The target is a putative Se/S carrier protein-like domain-containing protein from Clostridium; the sequence may be one domain of it.

Target sequence: MISVQYYIVTFINTHEAIKAESEAKKVDMKFNVIPTPTQISKSCGISLKVDEENMPKIYELIEADKIVYKNIYYKNENNEIEVIK

Starting binder sequence: NPFLDPDVDYSVAETRRMIRAVLRQARMLRRYARENGLEKDPAMIRILRTLRRNAPEARRYLRAKLARDAAQ

Co-folded model of the target and the binder:
């Protein structure tokens, strides 16, 4: 079975991650809070797991300076993680 | 949204790693909240609840996966 595709938004620190969760909640977008995958970082951190249909809301929040992210990754159909931004 | 992707067949090793990561992250985040006076911050509470829910979900998957593998 092919892996489901989604985006992973990472943050510089816990403060920015908490703010991002709060802002995403305010606009009622769908997302999950996940531990940052070890493929991306060995240190503990939290990230947002976001499906493709909700990524425009993430970009809107970034453009409005409401969230500050470190990187955005894409998990493809082959379970490989690619840096997007 | 569920923590685990229902369309993915996670290995036992992957599932164990996910459980450990969630538990480690919850401990670190609780420490961060205590050190920064955020224990009653609504966003912190929501994040911690999400992490706490993810571990039981992953454990249920692990138990079912072990049973399926043993039946082979």
């Amino acid at each position: 079975m092919i892996s489901v595709q989604y985006y992973i938004v990472t943050f510089i620190n816990t403060h920015e991650a908490i703010k991002a969760e709060s802002e995403a909640k305010k606009v009622d977008m769908k997302f999950n809070v996940i531990p940052t995958p070890t493929q991306i970082s060995k240190s503990c951190g939290i990230s947002l797991k976001v499906d493709e249909e909700n990524m425009p809301k993430i970009y809107e929040l970034i453009e409005a300076d409401k969230i500050v992210y470190k990187n955005i990754y894409y998990k493809n159909e082959n379970n490989e993680i690619e840096v997007i931004k | 949204n569920p923590f685990l992707d229902p369309d993915v067949d996670y290995s036992v090793a992957e599932t164990r790693r996910m459980i450990r990561a969630v538990l480690r992250q919850a401990r670190m985040l609780r420490r961060y909240a205590r050190e920064n006076g955020l224990e009653k911050d609504p966003a912190m509470i929501r994040i911690l609840r999400t992490l706490r829910r993810n571990a039981p979900e992953a454990r249920r998957y692990l138990r079912a996966k072990l049973a399926r593998d043993a039946a082979q």

Every structure, contact and outcome below was computed by a structural model, not measured, so each effect is likely but unverified.

## Trial 1: Phe3Val

The first mutation was Phe3Val, in the loop that leads into the binder's first helix. It swapped a large aromatic side chain for a small, branched, nonpolar one. The model did not place the starting binder reliably on the target, so what Phe3 touched could not be said.

The variant was predicted to match the working design, which stayed as it was. Val3 did not bring a reliable placement either. Both side chains are nonpolar, but without a trustworthy interface the result says little about which size suits the target here.

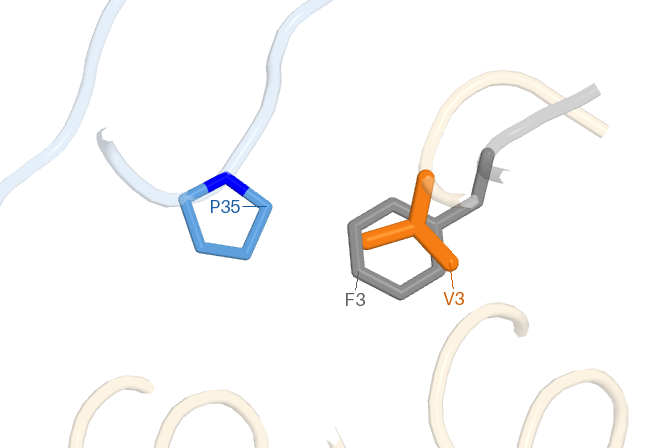
Close-up of Phe3Val, with the old side chain in gray, the new one in orange and the target's Pro35 in blue. Dashes in these pictures mark polar contacts in a single prediction; a bond that most other predictions lack is treated as absent in the text.

## Trial 2: Tyr32Trp/Arg46Glu

This variant carried two mutations. Tyr32Trp, in helix 1, replaced one aromatic side chain with a larger one. Arg46Glu, in helix 2, turned a positive charge into a negative one. The contacts of both original residues were still unknown, because the working design had no dependable placement.

Looked at Tyr32Trp/Arg46Glu next. Predicted call: reduces binding. Neither mutation was kept. The new side chains could not be assigned contacts, so nothing in the model explained the loss, and the pair does not show which change was responsible.

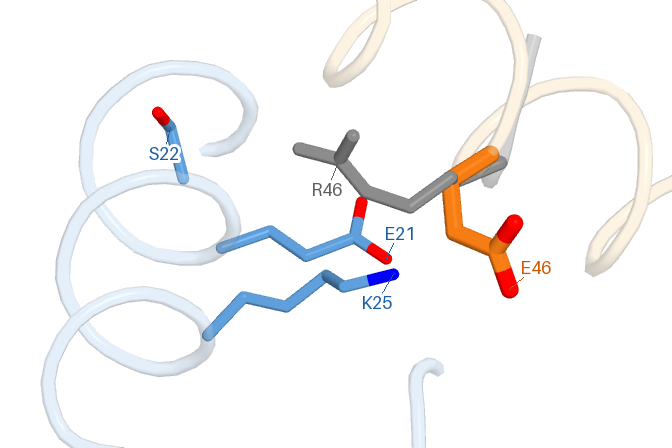
Close-up of Arg46Glu, with the target's Glu21, Ser22 and Lys25.

## Trial 3: Glu14Asp/Ala43Val

Glu14Asp, in helix 1, kept the negative charge but shortened the side chain that carries it. Ala43Val, in helix 2, added nonpolar bulk at a small position. As before, neither original residue had contacts that could be trusted.

It was through Glu14Asp/Ala43Val that the binder was modified, and its predicted affinity for the target fell. The working design was still the starting sequence. With no reliable interface before or after, the cause stayed open, and the blame could not be divided between the two mutations.

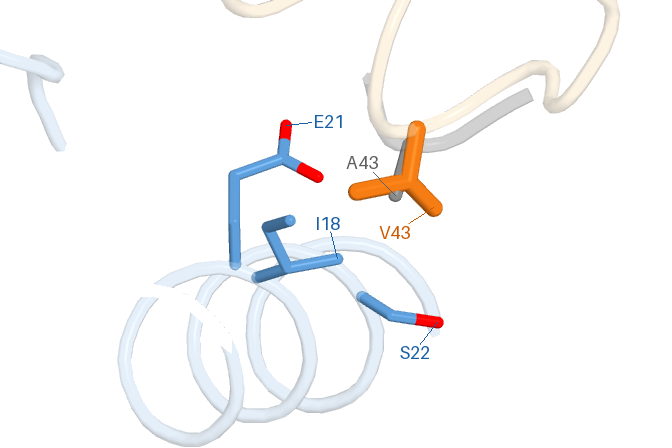
Close-up of Ala43Val, with the target's Ile18, Glu21 and Ser22.

## Trial 4: Pro2Ala/Pro6Ala

Pro2Ala and Pro6Ala both fell in the N-terminal loop, on either side of Phe3, Leu4 and Asp5. Each replaced a rigid proline with a small alanine. What the two prolines did at the interface was unknown.

The variant was predicted to outperform the working design by a wide margin, and both mutations were carried forward. The model now placed the binder with confidence. Ala2 lay against the target's Asn32 and made a backbone hydrogen bond to Lys49, while Ala6 came only slightly within reach of Val4. Proline stiffens a chain, so the likely reason is that alanine let the loop settle along the target. The two mutations were not tested apart.

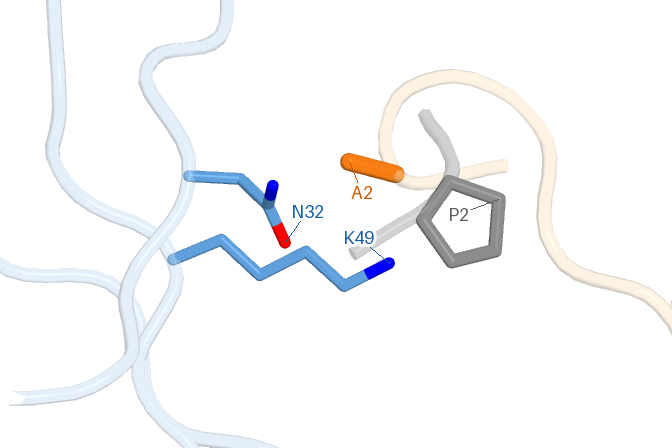
Close-up of Pro2Ala, with the target's Asn32 and Lys49.

## Trial 5: Asp5Tyr/Tyr32His

With a dependable interface, the original contacts could now be described. Asp5, in the N-terminal loop, was hydrogen-bonded to the target's Tyr6, lay against Tyr6 and Lys75, and formed a salt bridge with Lys75. Tyr32, in helix 1, covered Thr14 and Ile18. The variant made the first a tyrosine and the second a histidine.

Looked at Asp5Tyr/Tyr32His together. Predicted call: reduces binding, and severely. Neither mutation was kept. The reliable placement was lost, so the new side chains had no contacts to report. Tyrosine cannot supply the negative charge that Asp5 offered to Lys75, which may have contributed, but the histidine change was made at the same time.

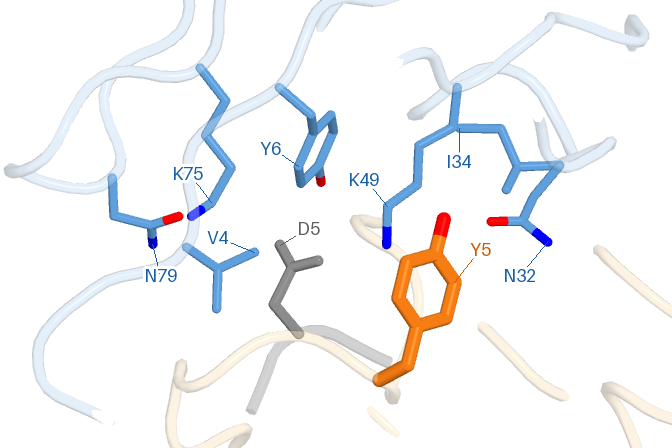
Close-up of Asp5Tyr, the variant laid onto the earlier design's pose, with the target's Val4, Tyr6, Asn32, Ile34, Lys49, Lys75 and Asn79.

## Trial 6: Asp7Arg/Asp41Ser

Asp7, near the end of the N-terminal loop, lay against the target's Ser3 and Val4, hydrogen-bonded to the backbone of Val4 and formed a salt bridge with Lys75. Asp41, in the loop between the two helices, only grazed Ile18. The mutations were Asp7Arg, a reversal of charge, and Asp41Ser, a loss of charge.

It was through Asp7Arg/Asp41Ser that the binder was modified, and its predicted affinity for the target fell steeply. The working design was unchanged. The model no longer found a trustworthy arrangement. An arginine facing Lys75 would set two positive charges against each other, a plausible reason, though the paired test cannot confirm it.

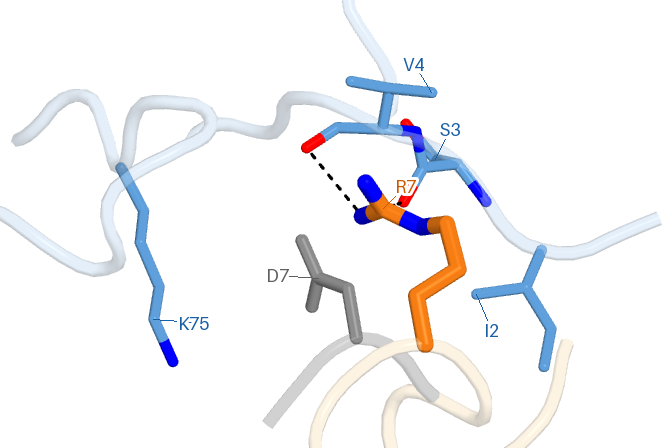
Close-up of Asp7Arg, with the target's Ile2, Ser3, Val4 and Lys75.

## Trial 7: Asn1Met/Gln25Glu

Asn1, at the very start of the binder, made only slight contact with the target's Lys49. Gln25, in helix 1, rested on Gly45. Asn1Met brought in a longer, nonpolar side chain, and Gln25Glu added a negative charge at nearly the same size.

The variant was predicted to outperform the working design, and both mutations were carried forward. Met1 now lay across Lys30, Phe31, Lys49, Val50 and Asp51, with a backbone hydrogen bond to Asn32. Glu25 touched Pro35, Gly45 and Ile46. Nearby, the binder's Phe3 gained contact with Ile34 and a backbone hydrogen bond to Lys49, and Ala21 met Pro35, while Ala43 lost its contact with Ser22. Methionine's nonpolar length probably suited Phe31 and Val50, but the gain belongs to the pair.

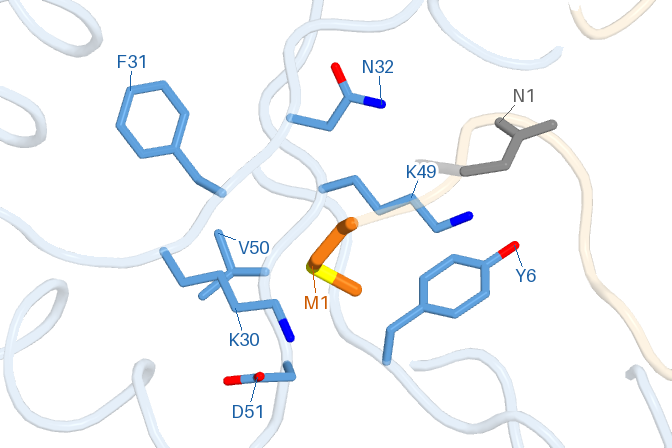
Close-up of Asn1Met, the old binder laid onto the new pose, with the target's Tyr6, Lys30, Phe31, Asn32, Lys49, Val50 and Asp51.

## Trial 8: Val22Asp/Arg46Tyr

Val22, in helix 1, sat against the target's Pro35. Arg46, in helix 2, lay along Glu21 and Lys25 and formed a salt bridge with Glu21. Val22Asp put a charge in a nonpolar spot, and Arg46Tyr replaced a charged side chain with an aromatic one.

Looked at Val22Asp/Arg46Tyr. Predicted call: reduces binding by a large amount. Neither mutation was adopted, and the dependable placement disappeared. A charged aspartate is a poor partner for nonpolar Pro35, which may be part of the reason; the share due to Arg46Tyr is unknown.

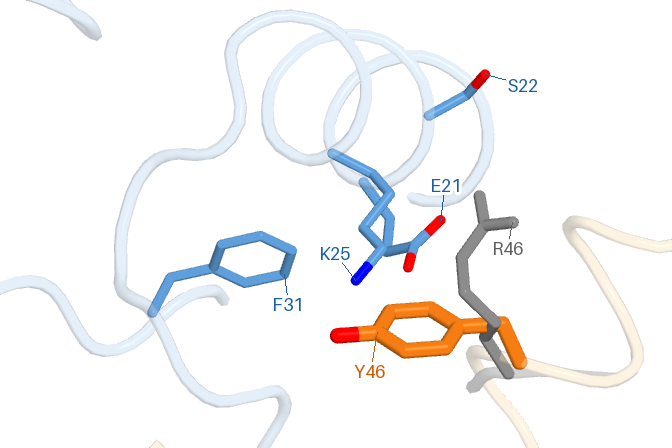
Close-up of Arg46Tyr, the variant laid onto the earlier design's pose, with the target's Glu21, Ser22, Lys25 and Phe31.

## Trial 9: Pro56Ile

Pro56, in helix 2, had no lasting contact with the target. Pro56Ile exchanged it for a larger, nonpolar and less rigid residue.

It was through Pro56Ile that the binder was modified, and its predicted affinity for the target rose. The mutation joined the working design. Ile56 had no lasting contact with the target either, and the only recorded shift was a loss: the binder's Leu51 no longer touched Pro35. The contacts therefore do not explain the gain. An effect on the binder's own helix is possible, but was not shown.

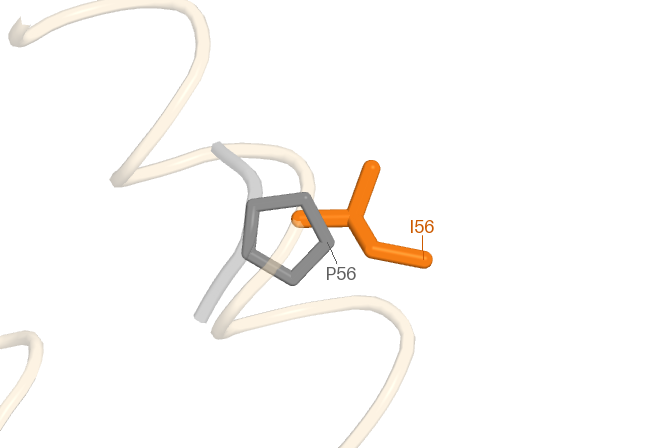
Close-up of Pro56Ile, with no target residue close enough to be drawn.

## Trial 10: Met1Arg/Leu29Met

Met1 now lay against the target's Tyr6, Lys30, Phe31, Lys49, Val50 and Asp51, and kept its backbone hydrogen bond to Asn32. Leu29, in helix 1, rested on Ile46. Met1Arg introduced a positive charge, while Leu29Met exchanged one nonpolar side chain for a more flexible one.

The variant was predicted to underperform the working design by far, and neither mutation was kept. Arg1 retained the backbone hydrogen bond and gained a salt bridge with Asp51, but gave up the broad contact Met1 had made. Met29 still touched Ile46 and added Thr14. A positive charge close to Lys30 and Lys49 is a likely handicap, although Leu29Met may have played a part.

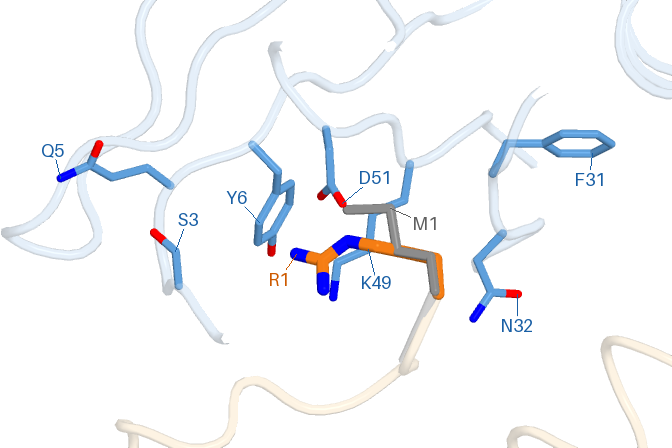
Close-up of Met1Arg, with the target's Ser3, Gln5, Tyr6, Phe31, Asn32, Lys49 and Asp51.

## Trial 11: Leu4Val/Asn54Leu

Leu4, in the N-terminal loop, made slight contact with the target's Lys49. Asn54, in helix 2, used its side chain to hydrogen-bond both Asn32 and the backbone of Val33. Leu4Val trimmed a nonpolar side chain; Asn54Leu replaced a polar one with a nonpolar one.

Looked at Leu4Val/Asn54Leu. Predicted call: reduces binding, again by a large amount. Both mutations were dropped. Val4 made a backbone hydrogen bond to Lys49, and Leu54 lay against Pro35. Ala43 regained Ser22, but the binder's Met1 lost its contacts with Phe31 and Lys49 and its backbone hydrogen bond to Asn32. Leucine's side chain cannot form the hydrogen bonds asparagine made, a probable cost, but the effect of Leu4Val was not separated here.

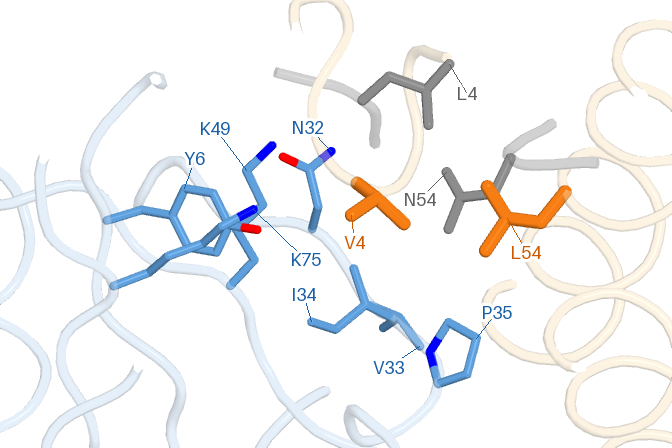
Close-up of Asn54Leu and Leu4Val, with the target's Tyr6, Asn32, Val33, Ile34, Pro35, Lys49 and Lys75.

## Trial 12: Leu4Tyr/Ala43Tyr

Leu4 was still making its slight contact with Lys49, and Ala43, in helix 2, just reached the target's Ile18, Glu21 and Ser22. Leu4Tyr and Ala43Tyr placed a bulky aromatic side chain at each position.

It was through Leu4Tyr/Ala43Tyr that the binder was modified, and its predicted affinity for the target dropped sharply. The working design stayed in place. No reliable arrangement survived, so the new contacts are unknown. Tyrosine is much larger than alanine, and crowding near Ser22 is a reasonable suspicion, but the two changes cannot be told apart.

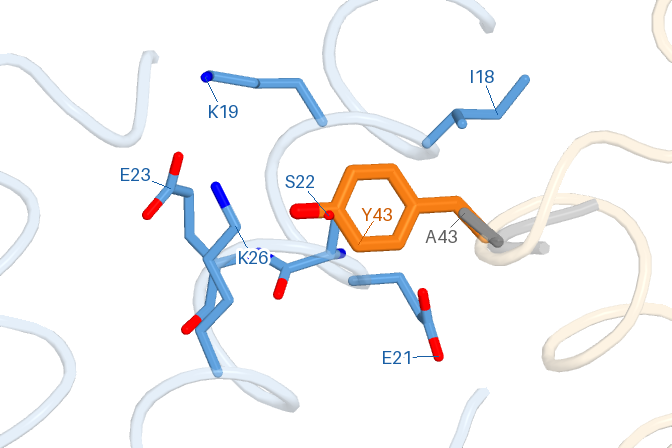
Close-up of Ala43Tyr, the variant laid onto the earlier design's pose, with the target's Ile18, Lys19, Glu21, Ser22, Glu23 and Lys26.

## Trial 13: Glu25Ile

Glu25, in helix 1, touched the target's Pro35, Gly45 and Ile46. Glu25Ile, made alone, removed its charge and substituted a branched nonpolar side chain.

The variant was predicted to underperform the working design by a wide margin, and the mutation was not kept. The binder sat differently on the target, with Ile25 against Ile18, Glu21 and Val33. The nonpolar side chain may have favored nonpolar Ile18 and Val33 at the expense of the earlier arrangement. Because the whole pose changed, the loss cannot be traced to a single contact.

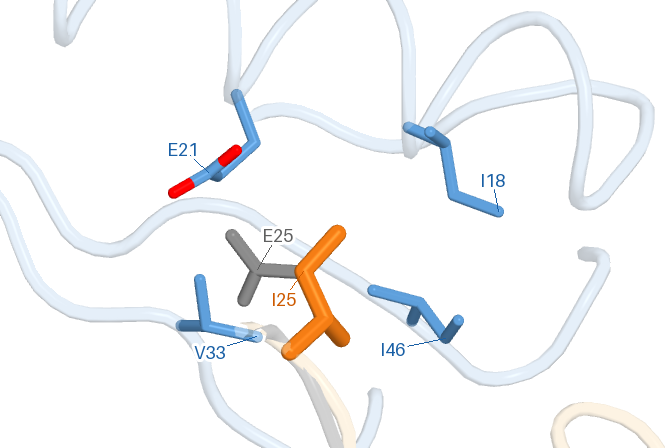
Close-up of Glu25Ile, the old binder laid onto the new pose, with the target's Ile18, Glu21, Val33 and Ile46.

## Trial 14: Arg46Asn

Arg46 still lay along the target's Glu21 and Lys25 and held its salt bridge with Glu21. Arg46Asn, tested alone, put a shorter, uncharged polar side chain in its place.

Looked at Arg46Asn on its own. Predicted call: does next to nothing to binding. The working design kept its arginine. Asn46 had only light contact with Glu21 and Lys25, and the salt bridge was gone, while Ala43 regained contact with Ser22. The salt bridge therefore seems to have contributed little in the model, perhaps because it was offset by Arg46 lying so close to positively charged Lys25.

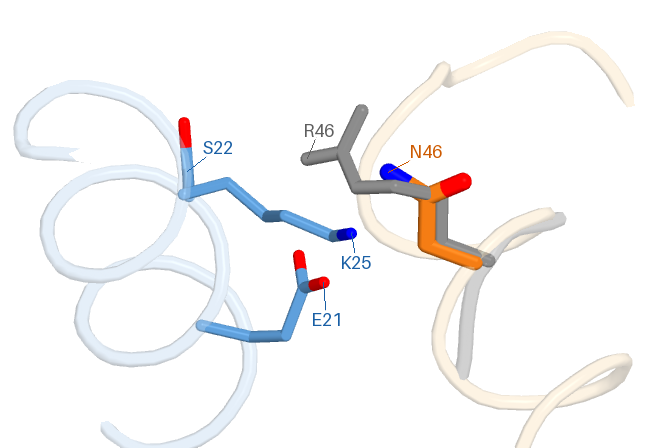
Close-up of Arg46Asn, with the target's Glu21, Ser22 and Lys25.

## Trial 15: Asn54Leu

Asn54Leu returned, this time without a change at Leu4. In the working design, the side chain of Asn54 was hydrogen-bonded to the target's Asn32 and to the backbone of Val33.

It was through Asn54Leu that the binder was modified, and its predicted affinity for the target fell. The asparagine was retained. Leu54 again lay against Pro35, Ala43 again met Ser22, and Met1 again lost Phe31, Lys49 and its backbone hydrogen bond to Asn32. Contact with Pro35 apparently did not repay the lost hydrogen bonds. The earlier pair had fallen further, so Leu4Val may have added to that loss.

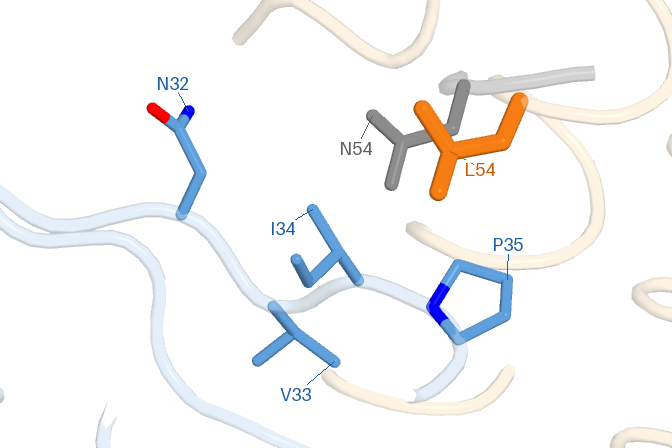
Close-up of Asn54Leu, with the target's Asn32, Val33, Ile34 and Pro35.

## Trial 16: Glu25Trp/Ala43Gly

Glu25 touched the target's Pro35, Gly45 and Ile46, and Ala43 made slight contact with Ile18, Glu21 and Ser22. Glu25Trp introduced a large aromatic side chain, and Ala43Gly removed the small side chain at position 43.

The variant was predicted to fall far short of the working design, which was left unchanged. Its placement was no longer reliable, so no new contacts could be read. Tryptophan is much bulkier than glutamate and carries no charge, and may not have fitted beside Pro35 and Ile46. Ala43Gly could also have contributed.

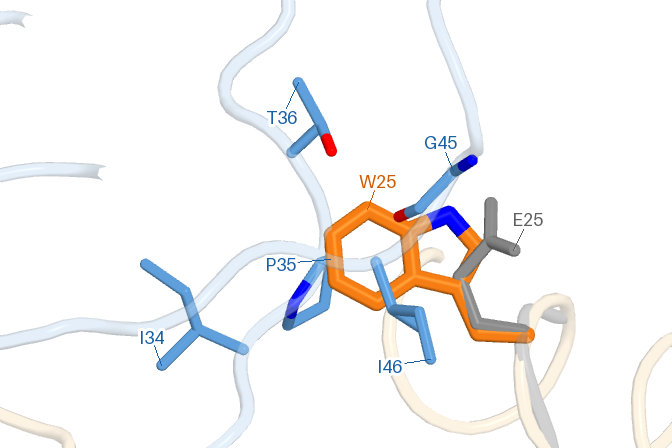
Close-up of Glu25Trp, the variant laid onto the earlier design's pose, with the target's Ile34, Pro35, Thr36, Gly45 and Ile46.

## Trial 17: Asp7Asn

In the working design, the binder's Asp7 now lay against the target's Met1 and Val4. Asp7Asn kept the size of the side chain but removed its negative charge.

Looked at Asp7Asn. Predicted call: leaves binding about where it was. The mutation was not carried forward. Asn7 stayed against the target's Met1 and hydrogen-bonded through its side chain to the backbone of Ile2. The neighboring Asp5 gained a hydrogen bond to the backbone of Val4, but lost its contact with Tyr6 and its salt bridge with Lys49. The similar size and polarity of asparagine probably helped it stand in for aspartate.

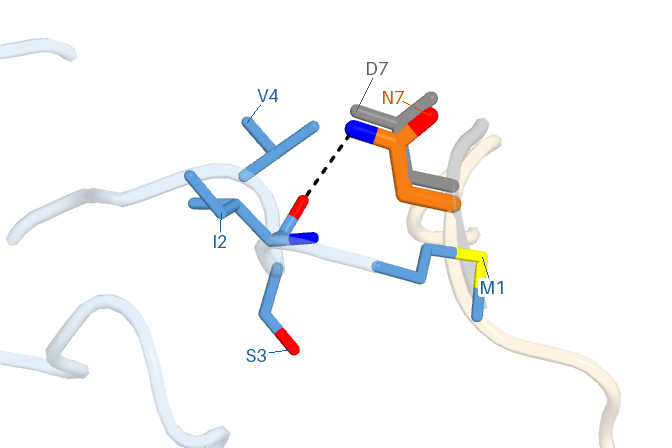
Close-up of Asp7Asn, with the target's Met1, Ile2, Ser3 and Val4.

## Trial 18: Asp5Tyr/Arg46Asn

Asp5 lay against the target's Val4 and Tyr6 and formed a salt bridge with Lys49. Arg46 had its familiar contacts with Glu21 and Lys25, including the salt bridge with Glu21. The variant combined Asp5Tyr with Arg46Asn.

It was through Asp5Tyr/Arg46Asn that the binder was modified, and its predicted affinity for the target fell heavily. Both original residues stayed. Tyr5 touched Val4, Tyr6 and Lys49, and Asn46 had only light contact with Glu21 and Lys25. The pose shifted, and Met1 lost Lys49, Val50 and Asp51. Arg46Asn had made almost no difference alone, so Asp5Tyr was probably the main cause. Losing the salt bridge may not be the whole story, since Asp7Asn had also lost it at little cost; tyrosine's bulk may matter too.

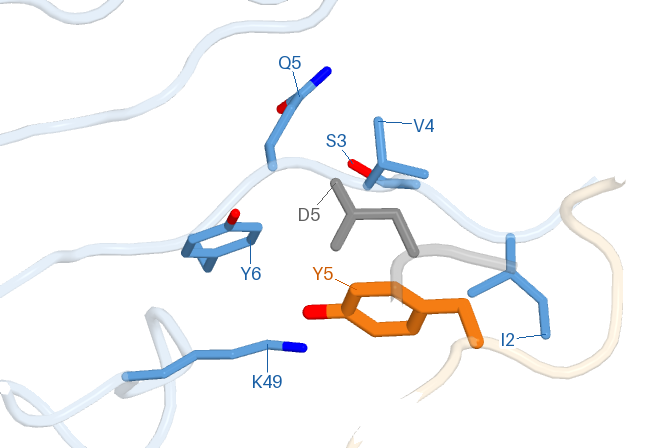
Close-up of Asp5Tyr, with the target's Ile2, Ser3, Val4, Gln5, Tyr6 and Lys49.

## Trial 19: Phe3Lys

Phe3 now had a well-defined role: it lay against the target's Ile34 and Pro35 and made a backbone hydrogen bond to Lys49. Phe3Lys replaced the aromatic ring with a flexible, positively charged side chain.

The variant was predicted to underperform the working design by a large margin, and phenylalanine was kept. The reliable placement was lost, leaving no contacts to describe for Lys3. A charged side chain suits nonpolar Ile34 and Pro35 poorly, and Lys49 close by would be expected to repel it.

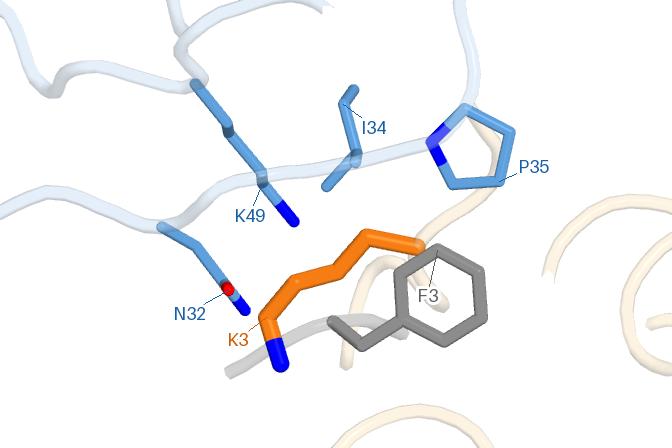
Close-up of Phe3Lys, the variant laid onto the earlier design's pose, with the target's Asn32, Ile34, Pro35 and Lys49.

## The final design

The best design overall was the one reached with Pro56Ile. It carried Asn1Met, Pro2Ala, Pro6Ala, Gln25Glu and Pro56Ile, and was predicted to be far better than the starting binder.

Final binder sequence: MAFLDADVDYSVAETRRMIRAVLREARMLRRYARENGLEKDPAMIRILRTLRRNAIEARRYLRAKLARDAAQ

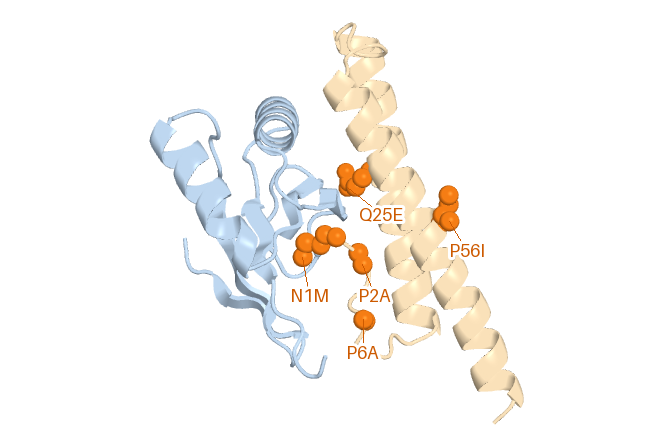
The whole final complex, with the target in pale blue, the binder in pale orange and the side chains that differ from the start as orange spheres.

## What this target wants from a binder

The predictions favor a binder whose N-terminal loop lies along the target while its two helices cover a largely nonpolar patch. At position 1 they favor a long nonpolar side chain: methionine reached Phe31 and Val50, whereas the variant with arginine there fared much worse. Alanines at positions 2 and 6 came with the large early gain, though their shares are unknown. Position 3 favors an aromatic residue against Ile34 and Pro35, and lysine should be avoided. The earlier valine result came before there was a reliable interface, so it settles little.

Lysines on the target make acidic residues a sensible choice in this loop. Aspartate is favored at position 5, where both variants with tyrosine fell far. At position 7, asparagine served about as well as aspartate, while arginine appeared only in a paired variant that failed badly in the model.

In helix 1, the predictions favor nonpolar Val22 against Pro35, glutamate at position 25 rather than isoleucine, and probably Leu29 on Ile46 and Tyr32 over Thr14 and Ile18. Apart from isoleucine at 25, the evidence at these positions comes from paired mutations.

In helix 2, Asn54 is worth keeping for its side-chain hydrogen bonds to Asn32 and the backbone of Val33. Position 46 looks tolerant of asparagine, although glutamate and tyrosine appeared in variants that did worse. Position 43 seems best left small, as alanine, but that too rests on pairs. Met44, Ile47 and Thr50 also touch the target, around Ile18 and Val33, and were never varied.

Above all, the predictions warn against positive charge in the N-terminal loop and against trading a polar residue for a greasy one simply to gain contact. Pro56Ile adds a last caution: a mutation can help in the model without touching the target, and its reason may remain unknown.